User: Which surface of the CopG family transcriptional regulator from Sphingomonadales does this 90-residue minibinder cover?

Target: MQRYRVLQTYVPPLIADWILEQSNTRDTSVSVVIRDHLVTAWNRDNDHADRPGGSDPARQMVFLTTALDALLASHPDDTLRKRTHAAYHRRLAQLGFIPARAKEAGDEE

Starting binder: SSKEKEKKMREYQAIYRGALTILTGIVVYLMSAPKLSKEDKKELKEILEDIKKELEKIIKDLKKSGIDSKEYEIVLLLADIILIVIEKSN

The predicted pose of the binder on its target:
Amino acid sequence: MQRYRVLQTYVPPLIADWILEQSNTRDTSVSVVIRDHLVTAWNRDNDHADRPGGSDPARQMVFLTTALDALLASHPDDTLRKRTHAAYHRRLAQLGFIPARAKEAGDEE
Amino acid sequence: SSKEKEKKMREYQAIYRGALTILTGIVVYLMSAPKLSKEDKKELKEILEDIKKELEKIIKDLKKSGIDSKEYEIVLLLADIILIVIEKSN
């Protein structure tokens, strides 16, 4: 709560109606809808400064997976990366991206 | 109706793209920040939890409708991995 600040402004009626419609459609508060739009605009305006992947989801996914693996590799808990990779592969199998391999014989176990 | 289904799917795709953009921004910040303050961790966790809640609503609706939800579930997984990195940061 204290990390959020209140800003006030007049909004043209057409834009206000648009925001209210989204609030109703999404079943969420007007404040959340407004904040989401402001965060999106902020990210767009700051995205010109070397943001990996720009606004392309495929490129963003490649960056995210690569960067997160690097962060895991540099983490003080040297078992975290291996455990995260194992959980990731299990989740991929659950989602049907790879065969659901019955690896009861776990390689390390 | 086909028209309302298409509008809903466009809204879900907008949330999907927004989530990826926000996650990307968080990871860029994590790679360049020398240290996370306790306040930074709290703010990032709240943002990530909000994203997860929205994605979970979408996934639930898609599964109820018999529509493939895998792309949204992957973003949910990425958010969880980021939370692990933040929680284990010194």

Advisor: It covers a largely helical, hydrophobic surface. Binder helix 1 follows the target from Pro57 through Phe63 to Leu71, while helix 3 meets Leu68, Tyr88 and Phe97. All structures and outcomes here are computed predictions, with no binding measurements behind them.

User: What does G25I/M31P/L77E do?

Advisor: This mutant is predicted to bind far more weakly than the start, and cannot be placed reliably. Proline probably disrupts the helix where binder Met31 meets target Phe63, Ala67 and Leu71. Glutamate also replaces a leucine lying against target Tyr88 and Arg91.

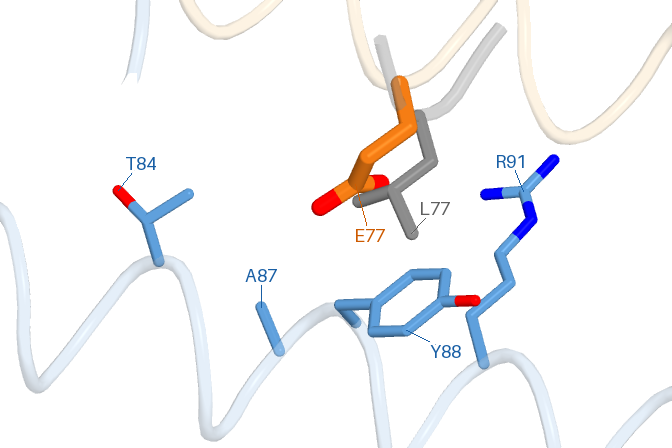
L77E beside target Tyr88 and Arg91, with the old side chain gray, the new one orange and target residues blue. The close-ups each come from a single predicted structure, whose polar contacts are dashed; the text counts only contacts that most of the models share.

User: And I74F/I84F?

Advisor: Predicted binding is weaker than the start's, with no dependable pose. The original isoleucines touch target Met61 and Phe97 from position 74 and Leu80 from position 84. Either ring might fit poorly.

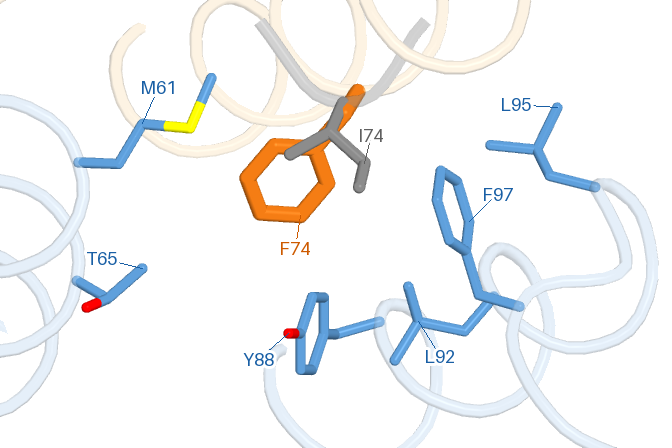
I74F with target Met61, Leu92 and Phe97.

User: What about Y16L/V27F/L77W?

Advisor: It is expected to bind much more weakly than the start. Binder Val27 nestles among target Phe63, Leu64 and Leu68, where a ring may be too bulky, but three changes and an uncertain pose leave the cause open.

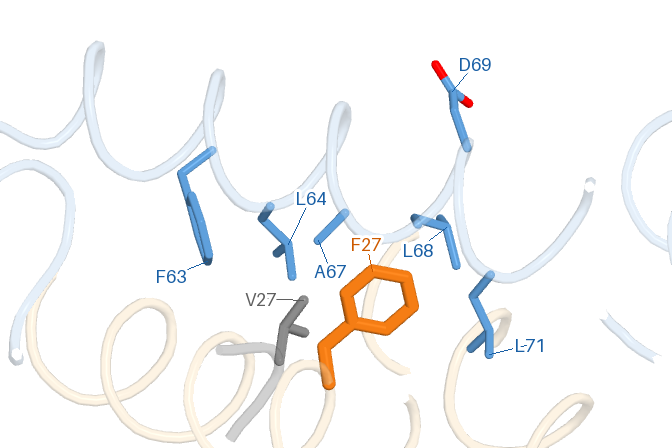
V27F with target Phe63, Leu64 and Leu68.

User: How does E73H/I74Y fare?

Advisor: It is predicted to bind far more tightly and becomes the current lead. The binder shifts: His73 keeps target Leu95 and adds Phe97, while Tyr74 keeps target Phe97 and trades Met61 for Leu92. The rings plausibly suit this hydrophobic patch, though their contributions cannot be separated.

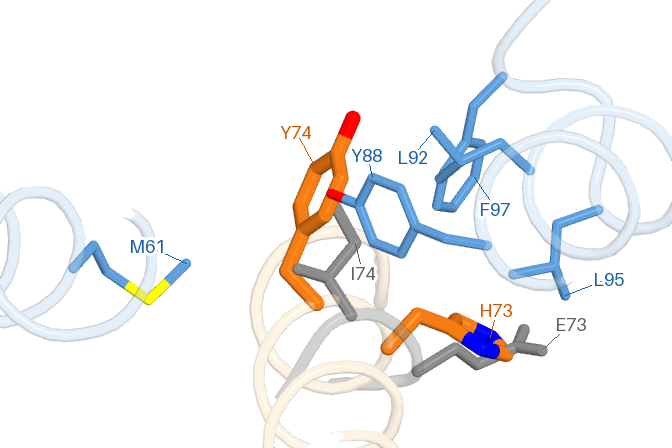
I74Y and E73H with target Leu92, Leu95 and Phe97.

User: What happens with M31Y/K70M/I81L?

Advisor: Modelled binding is far weaker than the current lead's, and placement is unreliable. All three original residues touch the target: Met31 around Ala67, Lys70 at Phe97, and Ile81 at Leu68, Thr84 and Tyr88. Their shapes may matter.

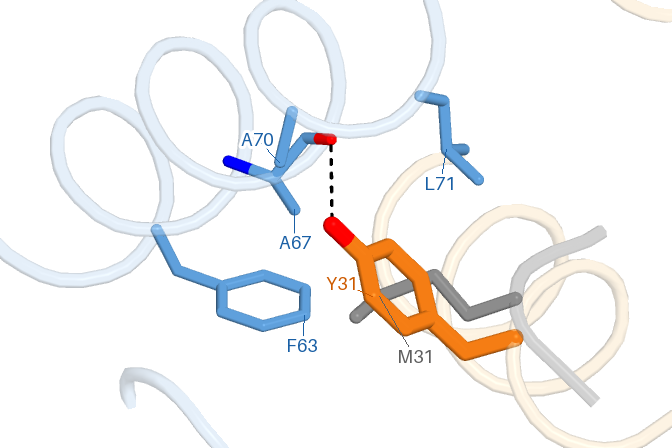
M31Y with target Phe63, Ala67 and Leu71.

User: And I15Q/Y74I?

Advisor: Predicted binding is about the same, so the lead stays. Binder Gln15 gains a hydrogen bond to target Arg26, and Ile74 returns from target Leu92 to Met61. Tyrosine may be dispensable, or the glutamine and new polar contacts from binder helix 2 may offset its loss.

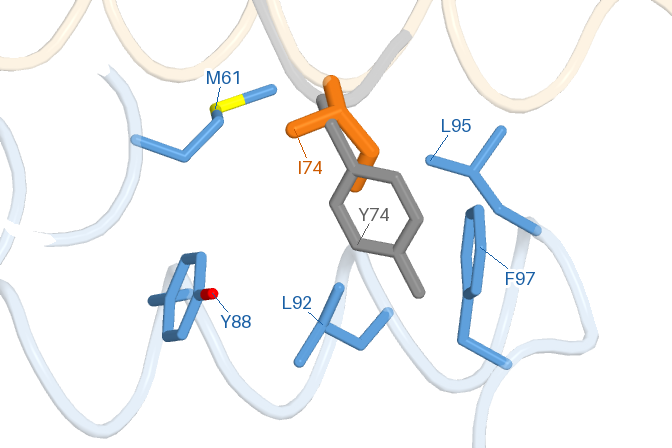
Y74I with target Met61, Leu92 and Phe97.

User: What about H73N/D80Y?

Advisor: This mutant is predicted to bind more weakly. Binder Asn73 still touches target Leu95 and Phe97, but replacing Asp80 removes a salt bridge to target Arg91, which may contribute.

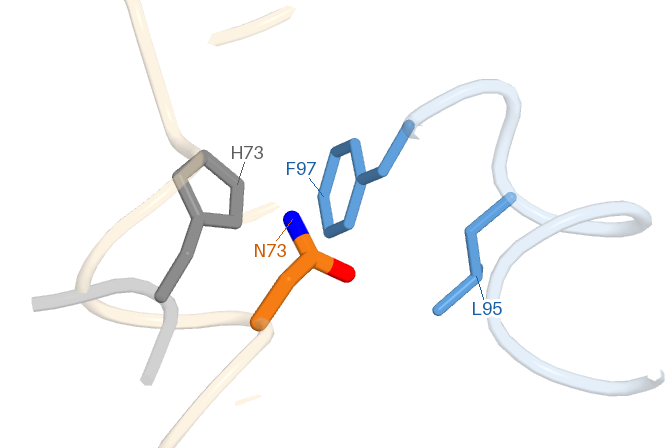
H73N with target Leu95 and Phe97.

User: How does L20I/T24D compare?

Advisor: Weaker binding is predicted. The pose moves, and binder residue 20 exchanges target Pro57 for Gln60 while keeping Met61. Binder Asp24 stays against target Phe63, probably a poorer neighbor for a charge than for threonine.

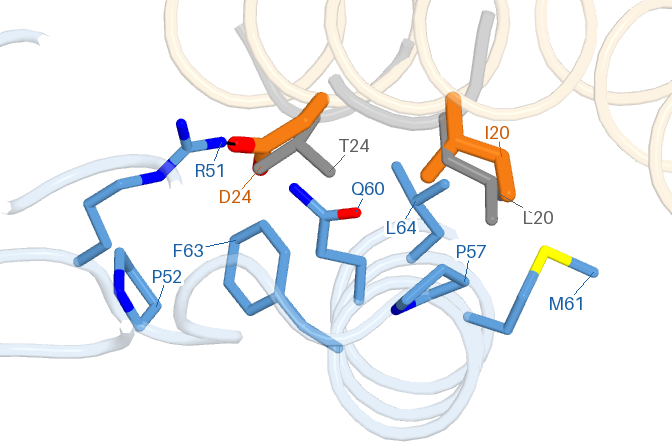
L20I and T24D with target Pro57, Met61 and Phe63.

User: And T24H/L30M?

Advisor: It too is expected to bind more weakly. Binder His24 hydrogen-bonds to the backbone of target Pro52, and Met30 reaches target Leu71. However, the binder shifts, parting its Val28 from Pro52 and its Met31 from Phe63, which may outweigh those gains.

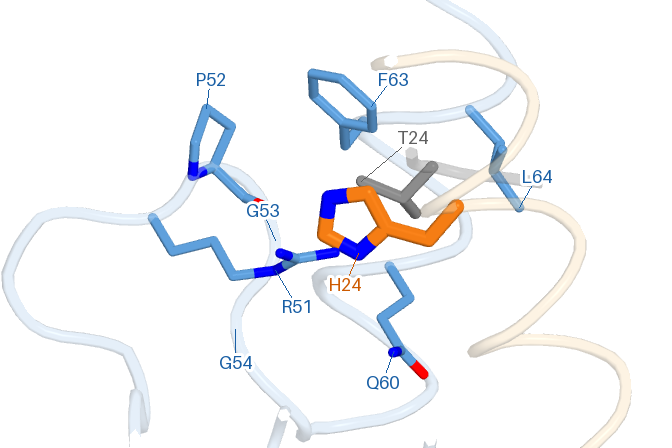
T24H with target Pro52, Gly53 and Phe63.

User: What does L20I/T24R/L78Y do?

Advisor: Computed binding is weaker than the lead's. In an altered pose, binder Arg24 hydrogen-bonds to the target's loop backbone, and Tyr78 to target Thr65. The arginine also nears target Arg51, so repulsion may cost more than these bonds provide.

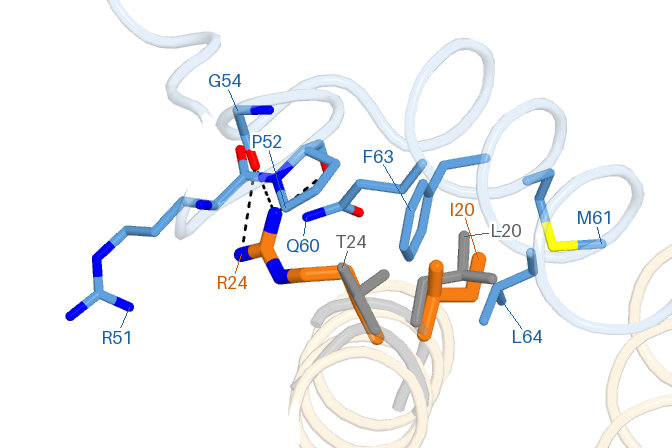
T24R and L20I with target Arg51, Pro52 and Met61.

User: What about V27W/E54I?

Advisor: It is predicted to bind far more weakly, with no trustworthy pose. Binder Glu54 only grazes target Arg35 in the lead, so suspicion falls on Trp27, another large ring in valine's place against target Phe63, Leu64 and Leu68.

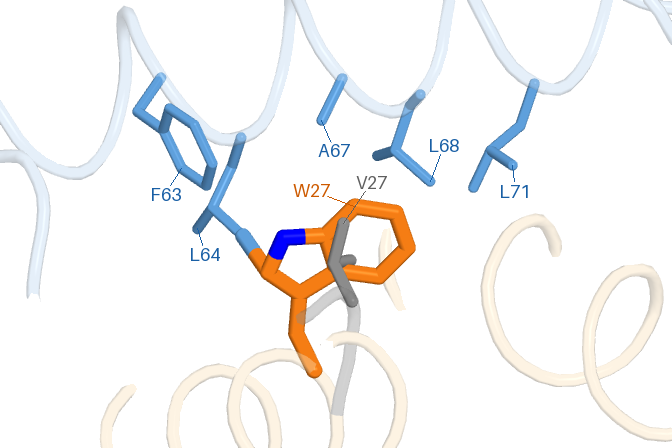
V27W with target Phe63, Leu64 and Leu68.

User: And K7V/I82M?

Advisor: Predicted binding is essentially unchanged, and neither change is kept. Binder residue 7 has little target contact either way, while Met82 rests on target Leu68 as isoleucine does.

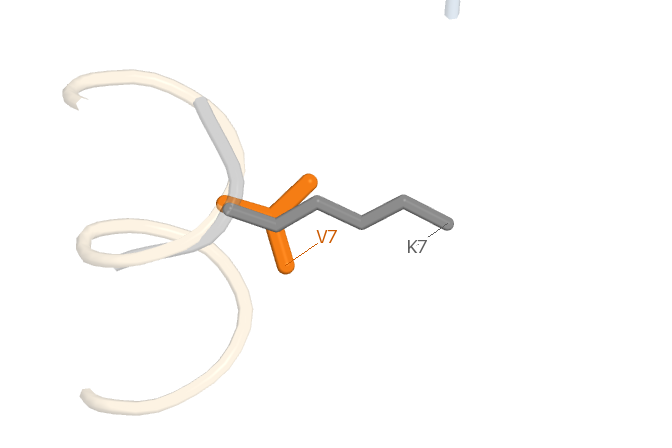
K7V, with the old binder laid onto the new pose and no target residue near enough to draw.

User: How does Y16R/I81R fare?

Advisor: Much weaker binding is expected. Binder Arg16 loses most of tyrosine's contact with target Pro57. Binder Arg81 keeps target Thr84 and Tyr88 but loses Leu68, and likely pays a price for bringing charge into a hydrophobic site.

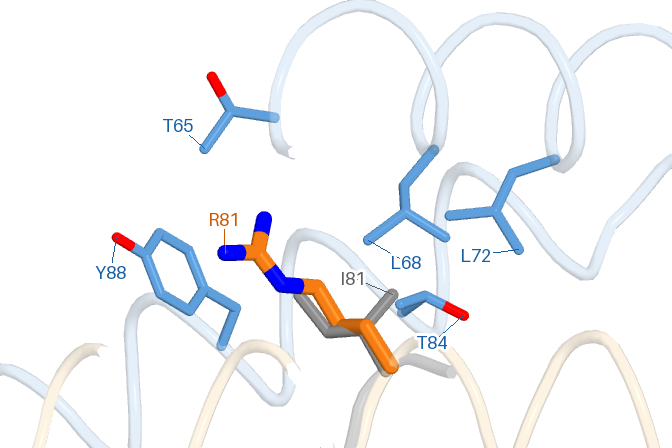
I81R with target Leu68, Thr84 and Tyr88.

User: What happens with L20Q/Y29W/L77I?

Advisor: The mutant is predicted to bind far more weakly. As the pose shifts, binder Gln20 hydrogen-bonds to the backbone of target Pro57 but leaves Met61. Binder Ile77 loses target Leu92, and Trp29 finds no steady partner. Lost hydrophobic packing is a plausible cause.

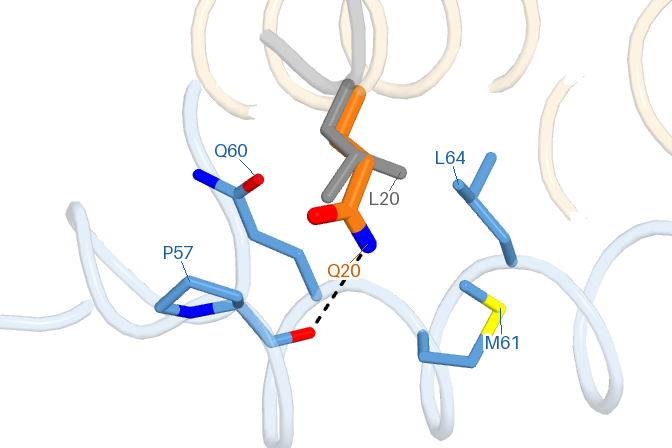
L20Q with target Pro57 and Met61.

User: And G25D/L78V/I82T?

Advisor: It is predicted to bind more tightly and becomes the current lead. Binder Asp25 forms a salt bridge with target Arg3, where glycine has no steady contact. Binder Val78 retains target Met61 and Leu64, while Thr82 only brushes target Leu68. Binder Tyr29 and Glu43 also engage the target's N-terminus, so that region may explain the gain, though no change is tested alone.

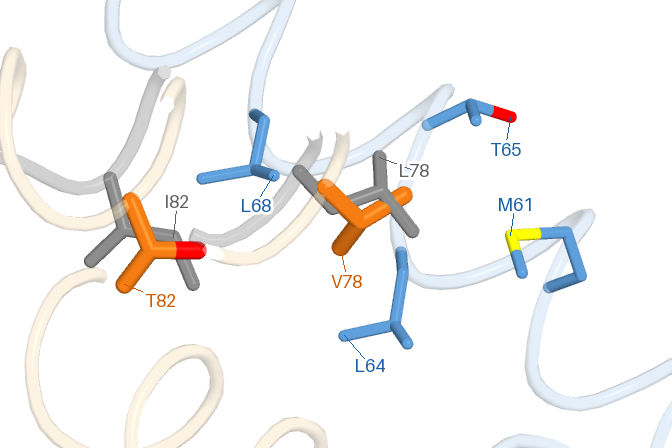
L78V and I82T with target Met61, Leu64 and Leu68.

User: What about I26T/K88N?

Advisor: Tighter binding is predicted, making this the current lead. Binder Asn88 preserves lysine's backbone hydrogen bond to target His75 and its packing against His75 and Leu80, while removing a positive charge near target Arg83. Reduced repulsion is a likely reason, although binder Thr26, which skims target Tyr4 as isoleucine does, may contribute.

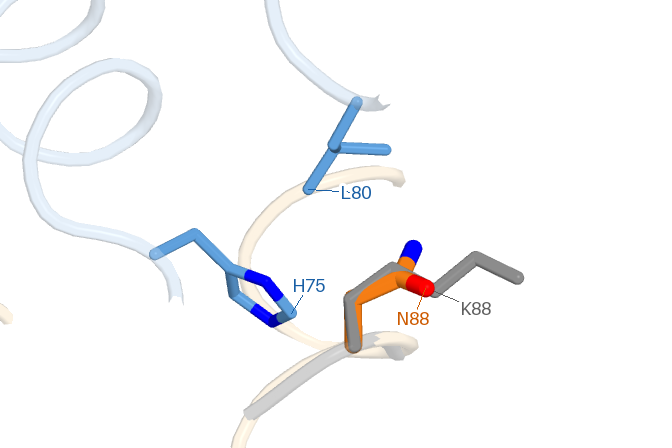
K88N with target His75 and Leu80.

User: Which design is best overall?

Advisor: The one carrying G25D/I26T/E73H/I74Y/L78V/I82T/K88N, which has a confidently modelled interface and is predicted to bind far more tightly than the start.

Final binder: SSKEKEKKMREYQAIYRGALTILTDTVVYLMSAPKLSKEDKKELKEILEDIKKELEKIIKDLKKSGIDSKEYHYVLLVADITLIVIENSN

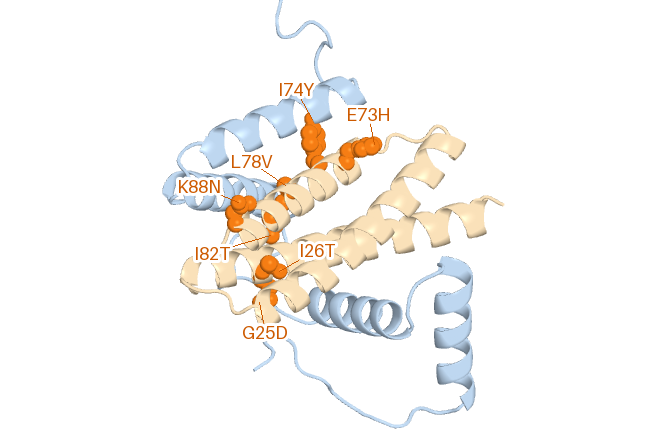
The final complex, with the target pale blue, the binder pale orange and side chains that differ from the start as orange spheres.

User: What does this target want from a binder?

Advisor: The predictions favor a center of nonaromatic hydrophobic side chains. Binder Leu20, Val27 and Met31 cover the target from Pro57 to Leu71, while binder Leu77, Val78, Ile81 and Val85 extend that coverage to target Leu72, Tyr88 and Leu92.

Around the edge, they favor binder His73 and Tyr74 beside target Phe97, an acid at binder position 25 facing target Arg3, and a neutral polar residue at binder position 88 beside target His75.

They disfavor large rings at binder position 27, proline or tyrosine at 31, polar or charged replacements at 20, 77 and 81, and aspartate, histidine or arginine at 24. Because the changes come in groups, these preferences are inferences. Across them, an extra hydrogen bond seems a poor trade for established packing.